The starting design was a nanobody (VHH) that sat against a helix and the neighbouring loops of its target, a glutaredoxin from Caudoviricetes. All structures and changes in binding described here were computed, and none was measured.

The target sequence was: MDSIMSQPYKIIVYSKPACVQCNAVKKWLDERQIAYETFDVTTDDGAEGFAKITGWGYQQVPVTVVRDTESNELVEHFGGNAVTKLLGYFPKDQFPRIKK

The starting nanobody was: QVQLQESGGGLVQPGGSLRLSCAASGLTLGDYSLGWFRQAPGKEREFVAMINWRRGSTDYADSVKGRFTISRDNGKNTVYLQMDSLKPEDTAVYYCAAMRREYDYGGNLTLYVSWGQGTQVTVSS

The predicted pose of the binder on its target:
């Protein structure tokens, strides 16, 4: 199955510049061609995300938000380089790492 | 340093209205967003509404859009939540929150939240 054609979850990554763990999450997604939005919580464009993740109790980025693509309902949010959580949403057999 | 004092909670019939107030002190510097979260019994605290203090931009949870309005009074350092068309599902303790971001000298970003004590809103016939 082509993983690009069937993405059941929408991913948002709240991040900042010079953030090693933010880059690791983004790289993990990029390598599997998983679409995501990203917002820099230090800018005006990221101000909504900053308020939301701060109110959820996160003190640091990255924060990853998972929404159902069809309903747009919030499924889960979590912090850090959470590869195990991401694998739960994007199994390797459906979203393989793409080598170049 | 930031202190928040909520008021305006109470018992109201479905379809009714309430206005919550949050008086903030200690907002001397920084890029603050003020807002409201709520927690119903047995549930996690959830986002309701926010306003960026300096710019006045707002955002709302989908469940309250069109029914709730957040606003501010810069002269009194007060944030309001006007709640209209209230439903039993809106029953919760409502918490005022002040949210800011801070950089240290090493460039590390830390996010801070300060909470008020909460005010009970009960929507029941």
């Amino acid at each position: 199955m082509d993983s690009i054609m069937s993405q059941p979850y929408k991913i948002i990554v709240y991040s900042k510049p010079a953030c090693v763990q933010c880059n690791a999450v983004k790289k993990w997604l990029d390598e599997r061609q998983i679409a995501y939005e990203t917002f820099d919580v230090t800018t005006d464009d990221g101000a909504e995300g900053f308020a939301k993740i701060t109110g959820w109790g996160y003190q640091q980025v990255p924060v990853t938000v998972v929404r159902d693509t069809e309903s747009n309902e919030l499924v889960e949010h979590f912090g850090g380089n959470a590869v195990t959580k991401l694998l739960g949403y994007f199994p390797k057999d459906q979203f393989p790492r793409i080598k170049k | 340093q930031v202190q928040l004092q909520e008021s305006g909670g109470g018992l109201v019939q479905p379809g009714g209205s309430l206005r919550l107030s949050c008086a903030a002190s200690g907002l001397t510097l920084g890029d603050y967003s003020l807002g409201w979260f709520r927690q119903a019994p047995g549930k996690e605290r959830e986002f309701v509404a926010m306003i960026n203090w300096r710019r006045g931009s707002t955002d709302y949870a989908d469940s309250v859009k069109g029914r709730f309005t957040i606003s501010r009074d810069n002269g009194k350092n007060t944030v309001y939540l006007q709640m209209d068309s209230l439903k039993p599902e809106d029953t919760a303790v409502y918490y005022c929150a002040a949210m800011r971001r801070e950089y240290d000298y090493g460039g590390n970003l830390t996010l801070y939240v300060s909470w008020g004590q909460g005010t009970q809103v009960t929507v029941s016939s």

Residues are numbered sequentially along each chain, not by an antibody scheme. From CDR3, Met99, Leu111 and Val113 covered a largely nonpolar patch formed by target Phe50, Ala51, Ile53 and Thr54, while Arg101 and Leu109 reached the adjoining loops. In CDR2, Met50 rested on target Ala51, Arg55 formed a salt bridge with target Asp44, and Asp59 lay near the like charge of target Glu48. Framework residues Phe37 and Phe47 met target Gly55 and Lys52, respectively.

The first candidate combined Y103F and L111Y in CDR3 and gave a large predicted loss. Binder Tyr103 had only grazed target Thr42, whereas Leu111 had nestled against target Phe50, Ile53 and Gln59, sharing a backbone hydrogen bond with the last. The variant could not be placed reliably. A tyrosine hydroxyl may have been unwelcome in that nonpolar site, but the effects of the two mutations could not be separated.

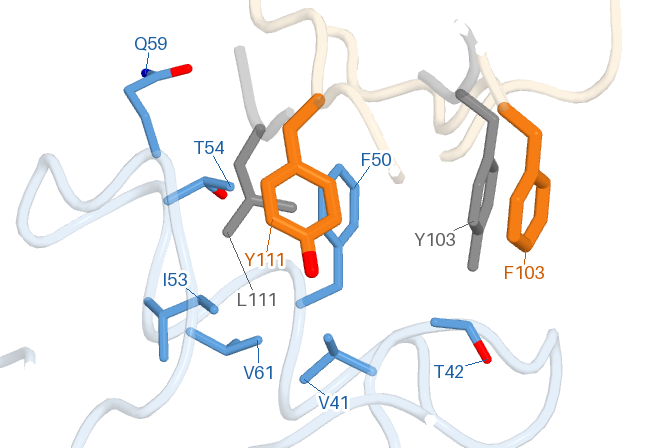
L111Y and Y103F are shown near target Thr42, Phe50, Ile53 and Gln59, with old side chains in gray, new ones in orange and target residues in blue. Each close-up shows one of several predicted models, with close polar atoms joined by dashes; the discussion ignores those that don't recur across predictions.

N52R, in CDR2, was predicted to bind better than the starting design. Binder Asn52 had made no consistent contact, but arginine lay against target Asp44, formed a salt bridge with it and donated a hydrogen bond to the backbone of target Thr43. Its length and positive charge probably suited this acidic loop. Elsewhere, binder Asp59 was no longer close to target Glu48, and binder Phe47 left target Lys52. N52R was carried forward.

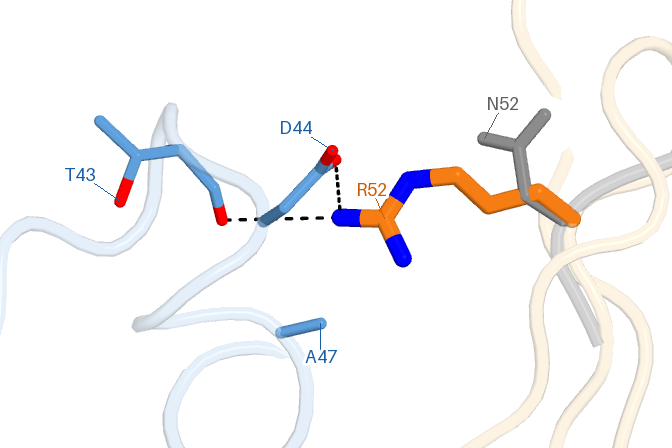
N52R is shown beside target Thr43, Asp44 and Ala47, with the old binder laid onto the new pose.

Pairing S33N in CDR1 with Y103F produced a candidate that greatly underperformed the best design so far in silico. Binder Ser33 and Tyr103 had only brushed target Phe50 and Thr42, respectively. Such light contacts did not explain the loss, and the variant had no dependable pose to inspect.

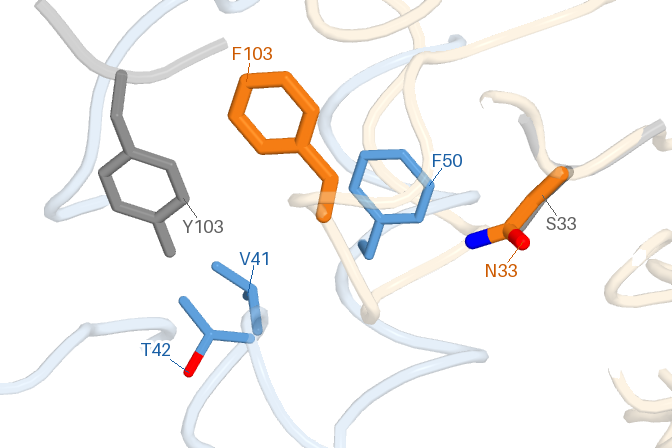
Y103F and S33N are shown near target Val41, Thr42 and Phe50, with the variant laid onto the earlier design's pose.

The CDR3 mutations R101M and G106Y together brought a predicted gain. Binder Arg101 had hydrogen-bonded to the backbone of target Val41 while lying across Thr42 and Phe50. Methionine gave up the bond but kept the packing, and binder Met50 now reached target Phe50 too. An uncharged, flexible chain may have been a better neighbour for that aromatic ring. Binder position 106 made no lasting contact as glycine or tyrosine, though it could have influenced the loop's shape. Both mutations were kept alongside N52R.

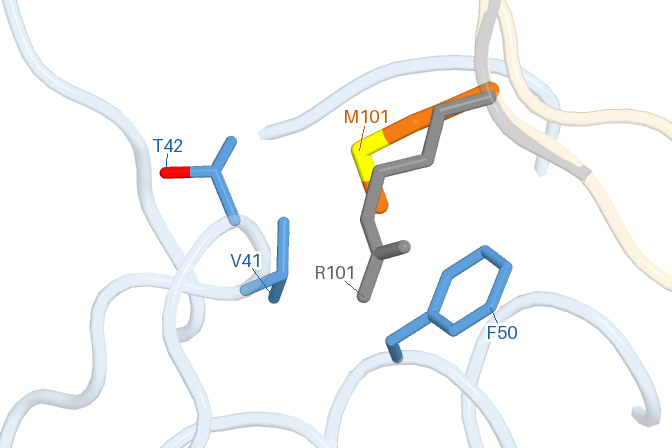
R101M is shown with target Val41, Thr42 and Phe50.

With R100S and L111T in CDR3, the nanobody was predicted to bind worse. Binder position 100 stayed at the fringe of target Phe50. Thr111 retained the contacts with target Phe50 and Gln59 and added a hydrogen bond to the backbone of Tyr58, but lost Ile53. Binder Thr110 gained target Gln59, while binder Met50 lost Phe50. The small, polar threonine probably filled the site less well than leucine, and the pair was dropped.

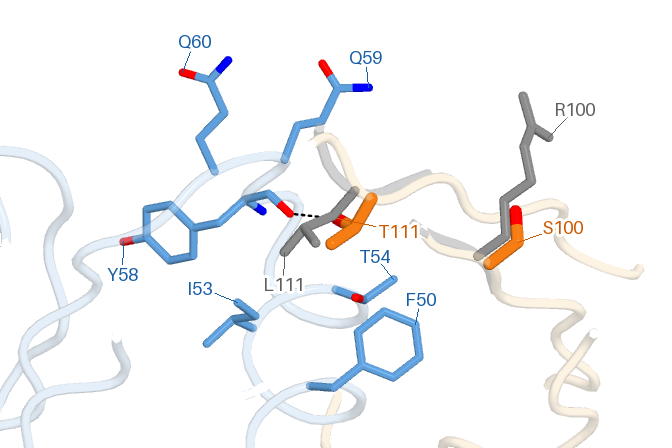
L111T and R100S are shown among target Phe50, Ile53, Tyr58 and Gln59.

S57G in CDR2 and L111E in CDR3 led to a large predicted loss. No trustworthy pose emerged. Binder Ser57 had lacked a stable contact, so the likelier cause was the carboxylate placed where leucine had met target Phe50 and Ile53, since burying a charge is costly. A loosening of CDR2 by glycine could not be excluded.

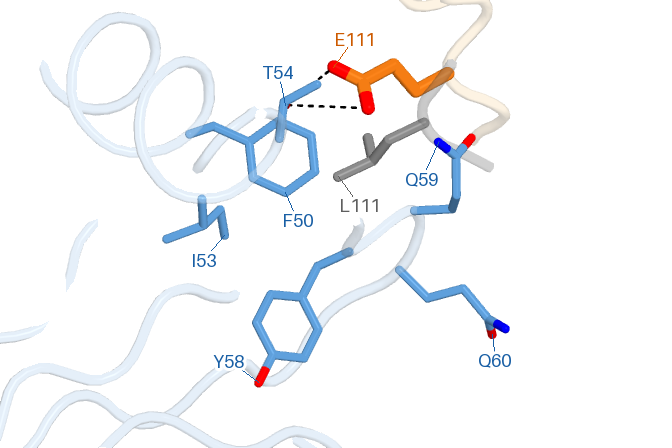
L111E is shown with target Phe50, Ile53, Thr54 and Gln59.

A candidate carrying the adjacent CDR3 mutations L109H and T110D was predicted to bind far worse. Binder His109 kept leucine's contact with target Lys16 and added a backbone hydrogen bond to it. Asp110, like the threonine before it, only skimmed target Gln59, and now Gln60 as well. Farther away, binder Met50 lost both target Phe50 and Ala51. That lost packing, or the cost of partly shielding aspartate from water, may have outweighed the new bond.

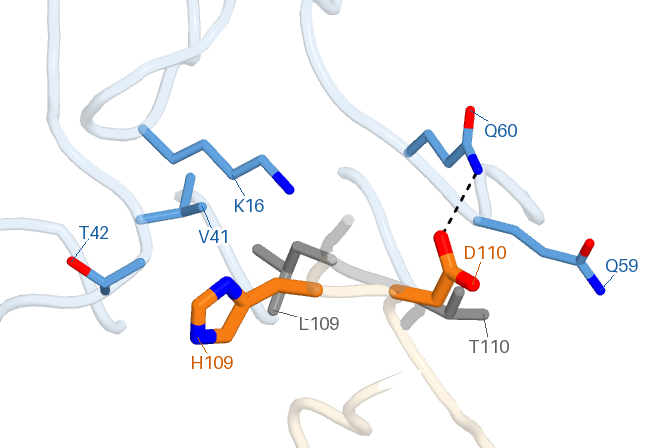
L109H and T110D are shown near target Lys16, Gln59 and Gln60.

Y103D with Y112W, both in CDR3, underperformed by a wide margin in silico. Both binder tyrosines had been peripheral, Tyr103 near target Thr42 and Tyr112 near Thr54 and Gln59. The variant's position on the target was uncertain, and the old contacts offered no explanation, although the tyrosines may have helped to shape the loop.

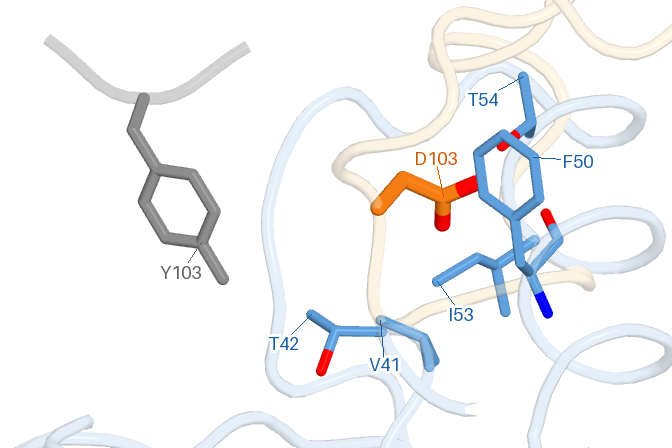
Y103D is shown near target Val41, Thr42 and Phe50, with the variant laid onto the earlier design's pose.

Next came L109F and T110V, for which the result was a predicted loss. Binder Phe109 preserved the contact with target Lys16, extended to Thr42 and made a backbone hydrogen bond to Gln60. Val110, which lacked threonine's hydroxyl, stayed at the edge of target Gln59 and Gln60. The contacts did not account for the outcome, and showed that touching more of the target need not improve a design.

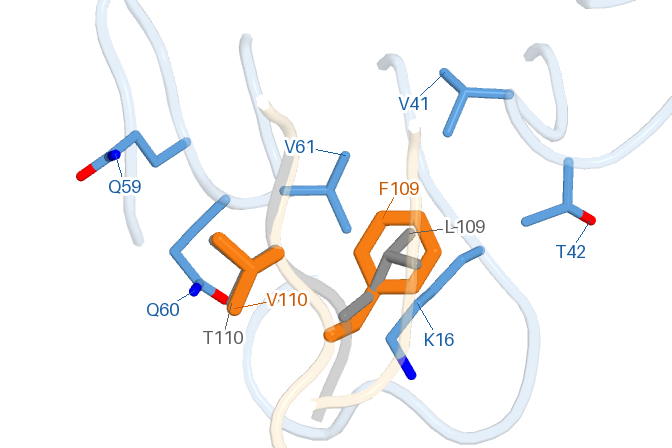
L109F and T110V are shown with target Lys16, Thr42, Gln59 and Gln60.

On its own, M99L in CDR3 was predicted to bind worse than the best design so far. Binder Met99 had spanned target Phe50, Ala51 and Thr54, and leucine held only the latter two. The framework contacts also shifted: Phe37 moved from target Ala51 and Gly55 to Thr54, Phe47 lost target Glu48, and Glu44 and Arg45 met target Trp56 and Gly55, respectively. With the rest of the loop unchanged, the shorter, branched side chain apparently altered how the nanobody sat on the helix.

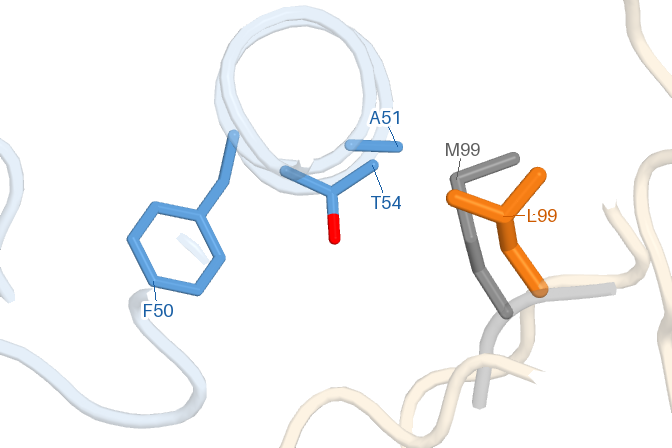
M99L is shown against target Phe50, Ala51 and Thr54.

Combining Y103V with L111F left predicted binding essentially unchanged. Binder Val103 gave up tyrosine's faint contact with target Thr42. Phe111 kept all of leucine's interactions and spread onto target Val41, Tyr58 and Gln60, while binder Met101 gained target Val41 and binder Met50 lost Phe50. The site thus seemed able to hold a larger hydrophobic group, but the pair offered no advantage and was not kept.

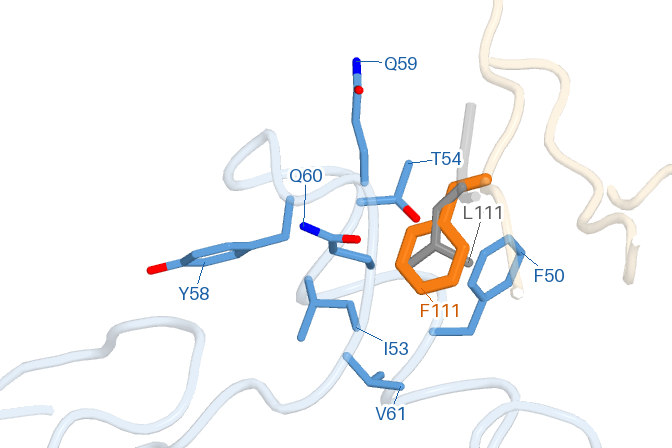
L111F is shown among target Phe50, Ile53, Tyr58, Gln59 and Gln60.

The CDR2 mutation R55V performed about as well in silico as the best design so far. Valine lost the salt bridge to target Asp44 and found no other partner, and binder Met50 slipped off target Phe50 and Ala51. The bridge appeared dispensable, perhaps because exposed ion pairs contribute little or because binder Arg52 offered another positive charge nearby. Arg55 was nevertheless retained.

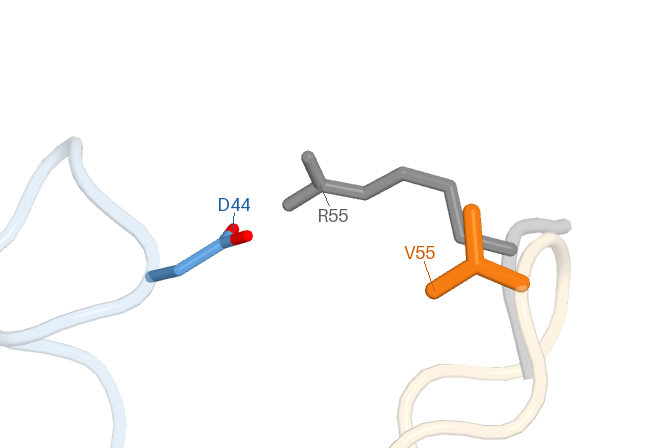
R55V is shown beside target Asp44.

S57N in CDR2, together with V113P in CDR3, gave a predicted loss. Binder Asn57 came just within reach of target Asp44, and Pro113 rested on target Thr54 as valine had. However, binder Met50 lost target Phe50 and Ala51, and binder Asp59 again approached target Glu48. Proline's rigid backbone may have disturbed the fit, with repulsion between the acids adding to the cost.

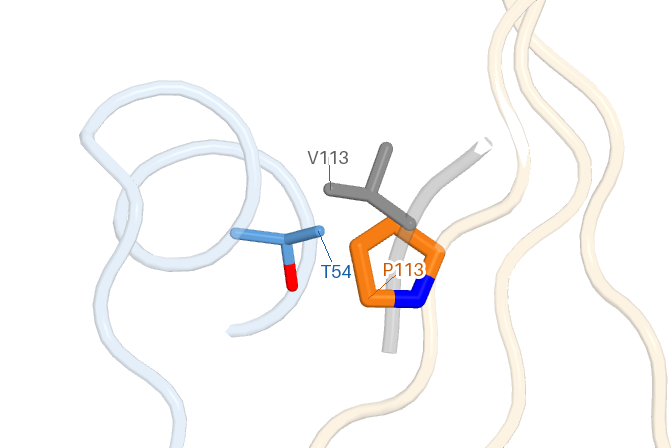
V113P is shown next to target Thr54.

Y103F and L111Y were then applied to the design carrying N52R, R101M and G106Y, and this candidate was predicted to bind far worse. As before, no reliable pose was found. Since phenylalanine had been tolerated at binder position 111, tyrosine's hydroxyl near target Phe50 and Ile53 was a plausible cause. Yet Y103F had also accompanied a large loss without L111Y, so either mutation could have been responsible.

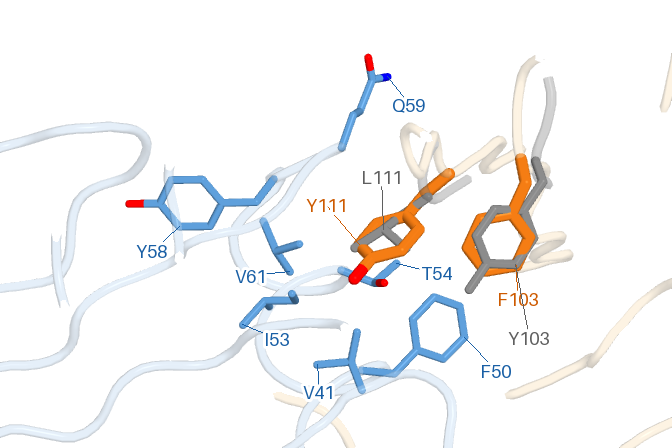
L111Y and Y103F are shown with target Val41, Phe50, Ile53 and Gln59.

L109I made no appreciable difference to predicted binding. Isoleucine maintained the contact with target Lys16 and added Thr42 and Val61, while binder Met101 picked up target Val41. The two aliphatic isomers seemed equally suited to lying along the hydrocarbon part of the lysine, and leucine stayed in place.

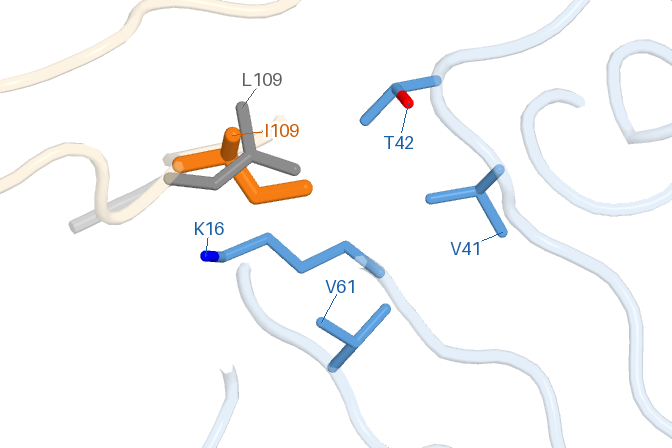
L109I is shown near target Lys16, Val41, Thr42 and Val61.

The candidate with M50Y in CDR2 and T110Q in CDR3 underperformed in silico. Binder Met50 had touched target Ala47, Phe50 and Ala51, whereas tyrosine reached only the alanines. Binder Gln110 settled against target Gln60 in place of threonine's slight contact with Gln59, and binder Asp59 drew close to target Glu48. A rigid ring may have followed the helix surface less well than methionine, though M50Y was not tested alone.

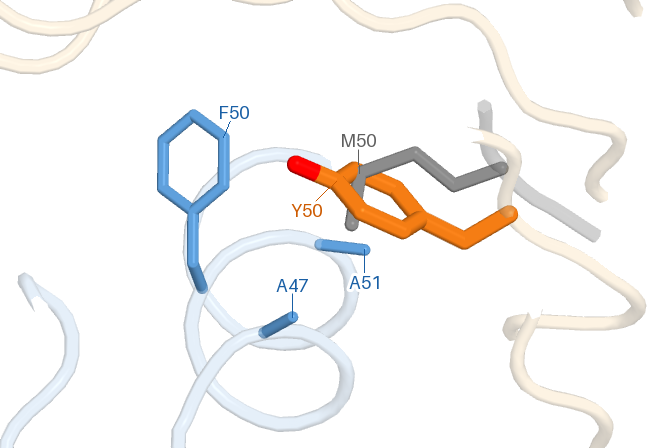
M50Y is shown against target Ala47, Phe50 and Ala51.

M99L combined with R100A yielded a predicted gain, and both were kept. Here binder Leu99 contacted target Phe50, Ala51 and Thr54, just as methionine had, while position 100 remained marginal to Phe50. Because M99L alone had underperformed on the same background, R100A made the difference between those two candidates. Its effect was presumably indirect, with removal of the long, charged side chain letting the loop bring leucine up to the ring.

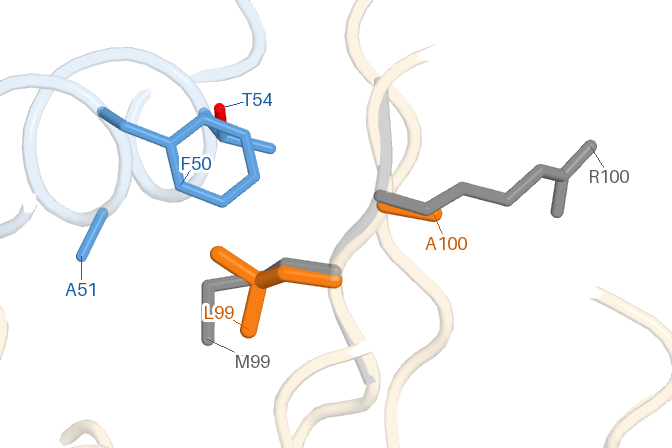
M99L and R100A are shown with target Phe50, Ala51 and Thr54.

The best design overall carried N52R, M99L, R100A, R101M and G106Y. It was predicted to bind far better than the starting nanobody, and its interface was modelled with confidence.

Its sequence was: QVQLQESGGGLVQPGGSLRLSCAASGLTLGDYSLGWFRQAPGKEREFVAMIRWRRGSTDYADSVKGRFTISRDNGKNTVYLQMDSLKPEDTAVYYCAALAMEYDYYGNLTLYVSWGQGTQVTVSS

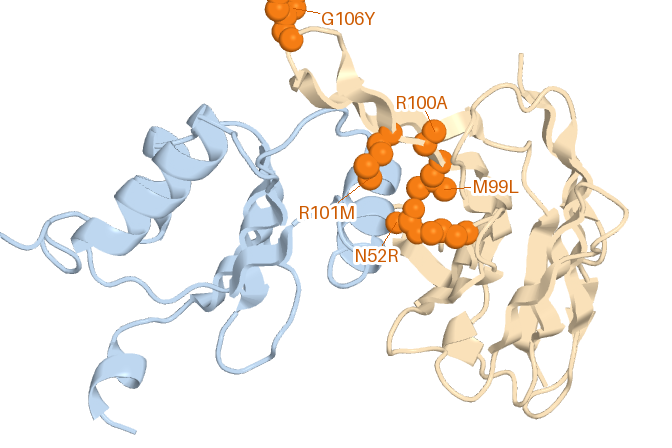
The whole final complex is shown with the target in pale blue, the binder in pale orange and the side chains that differ from the start as orange spheres.

Overall, the predictions favored nonpolar side chains around target Phe50, Ala51, Ile53 and Thr54. The binder supplied these through methionine at 50 and 101, valine at 113, and either methionine at 99 or, better, leucine paired with Ala100. Position 111 suited leucine or phenylalanine, with its backbone bonded to target Gln59, and position 109 suited leucine or isoleucine beside target Lys16. Framework Phe37, Phe47 and Trp115 completed the cover of the helix. Positive charge in CDR2 near target Asp44 also appeared helpful, although the final model showed a steady salt bridge only from Arg55, not Arg52.

The predictions disfavored candidates with polar or charged groups at binder position 111, rings at 50 or 109, proline at 113, or replacements for Thr110, as well as those with phenylalanine or aspartate at 103. Each of these mutations came with a partner, so the cautions apply most firmly to the combinations tested. Extra hydrogen bonds or broader contact alone did not ensure a predicted gain.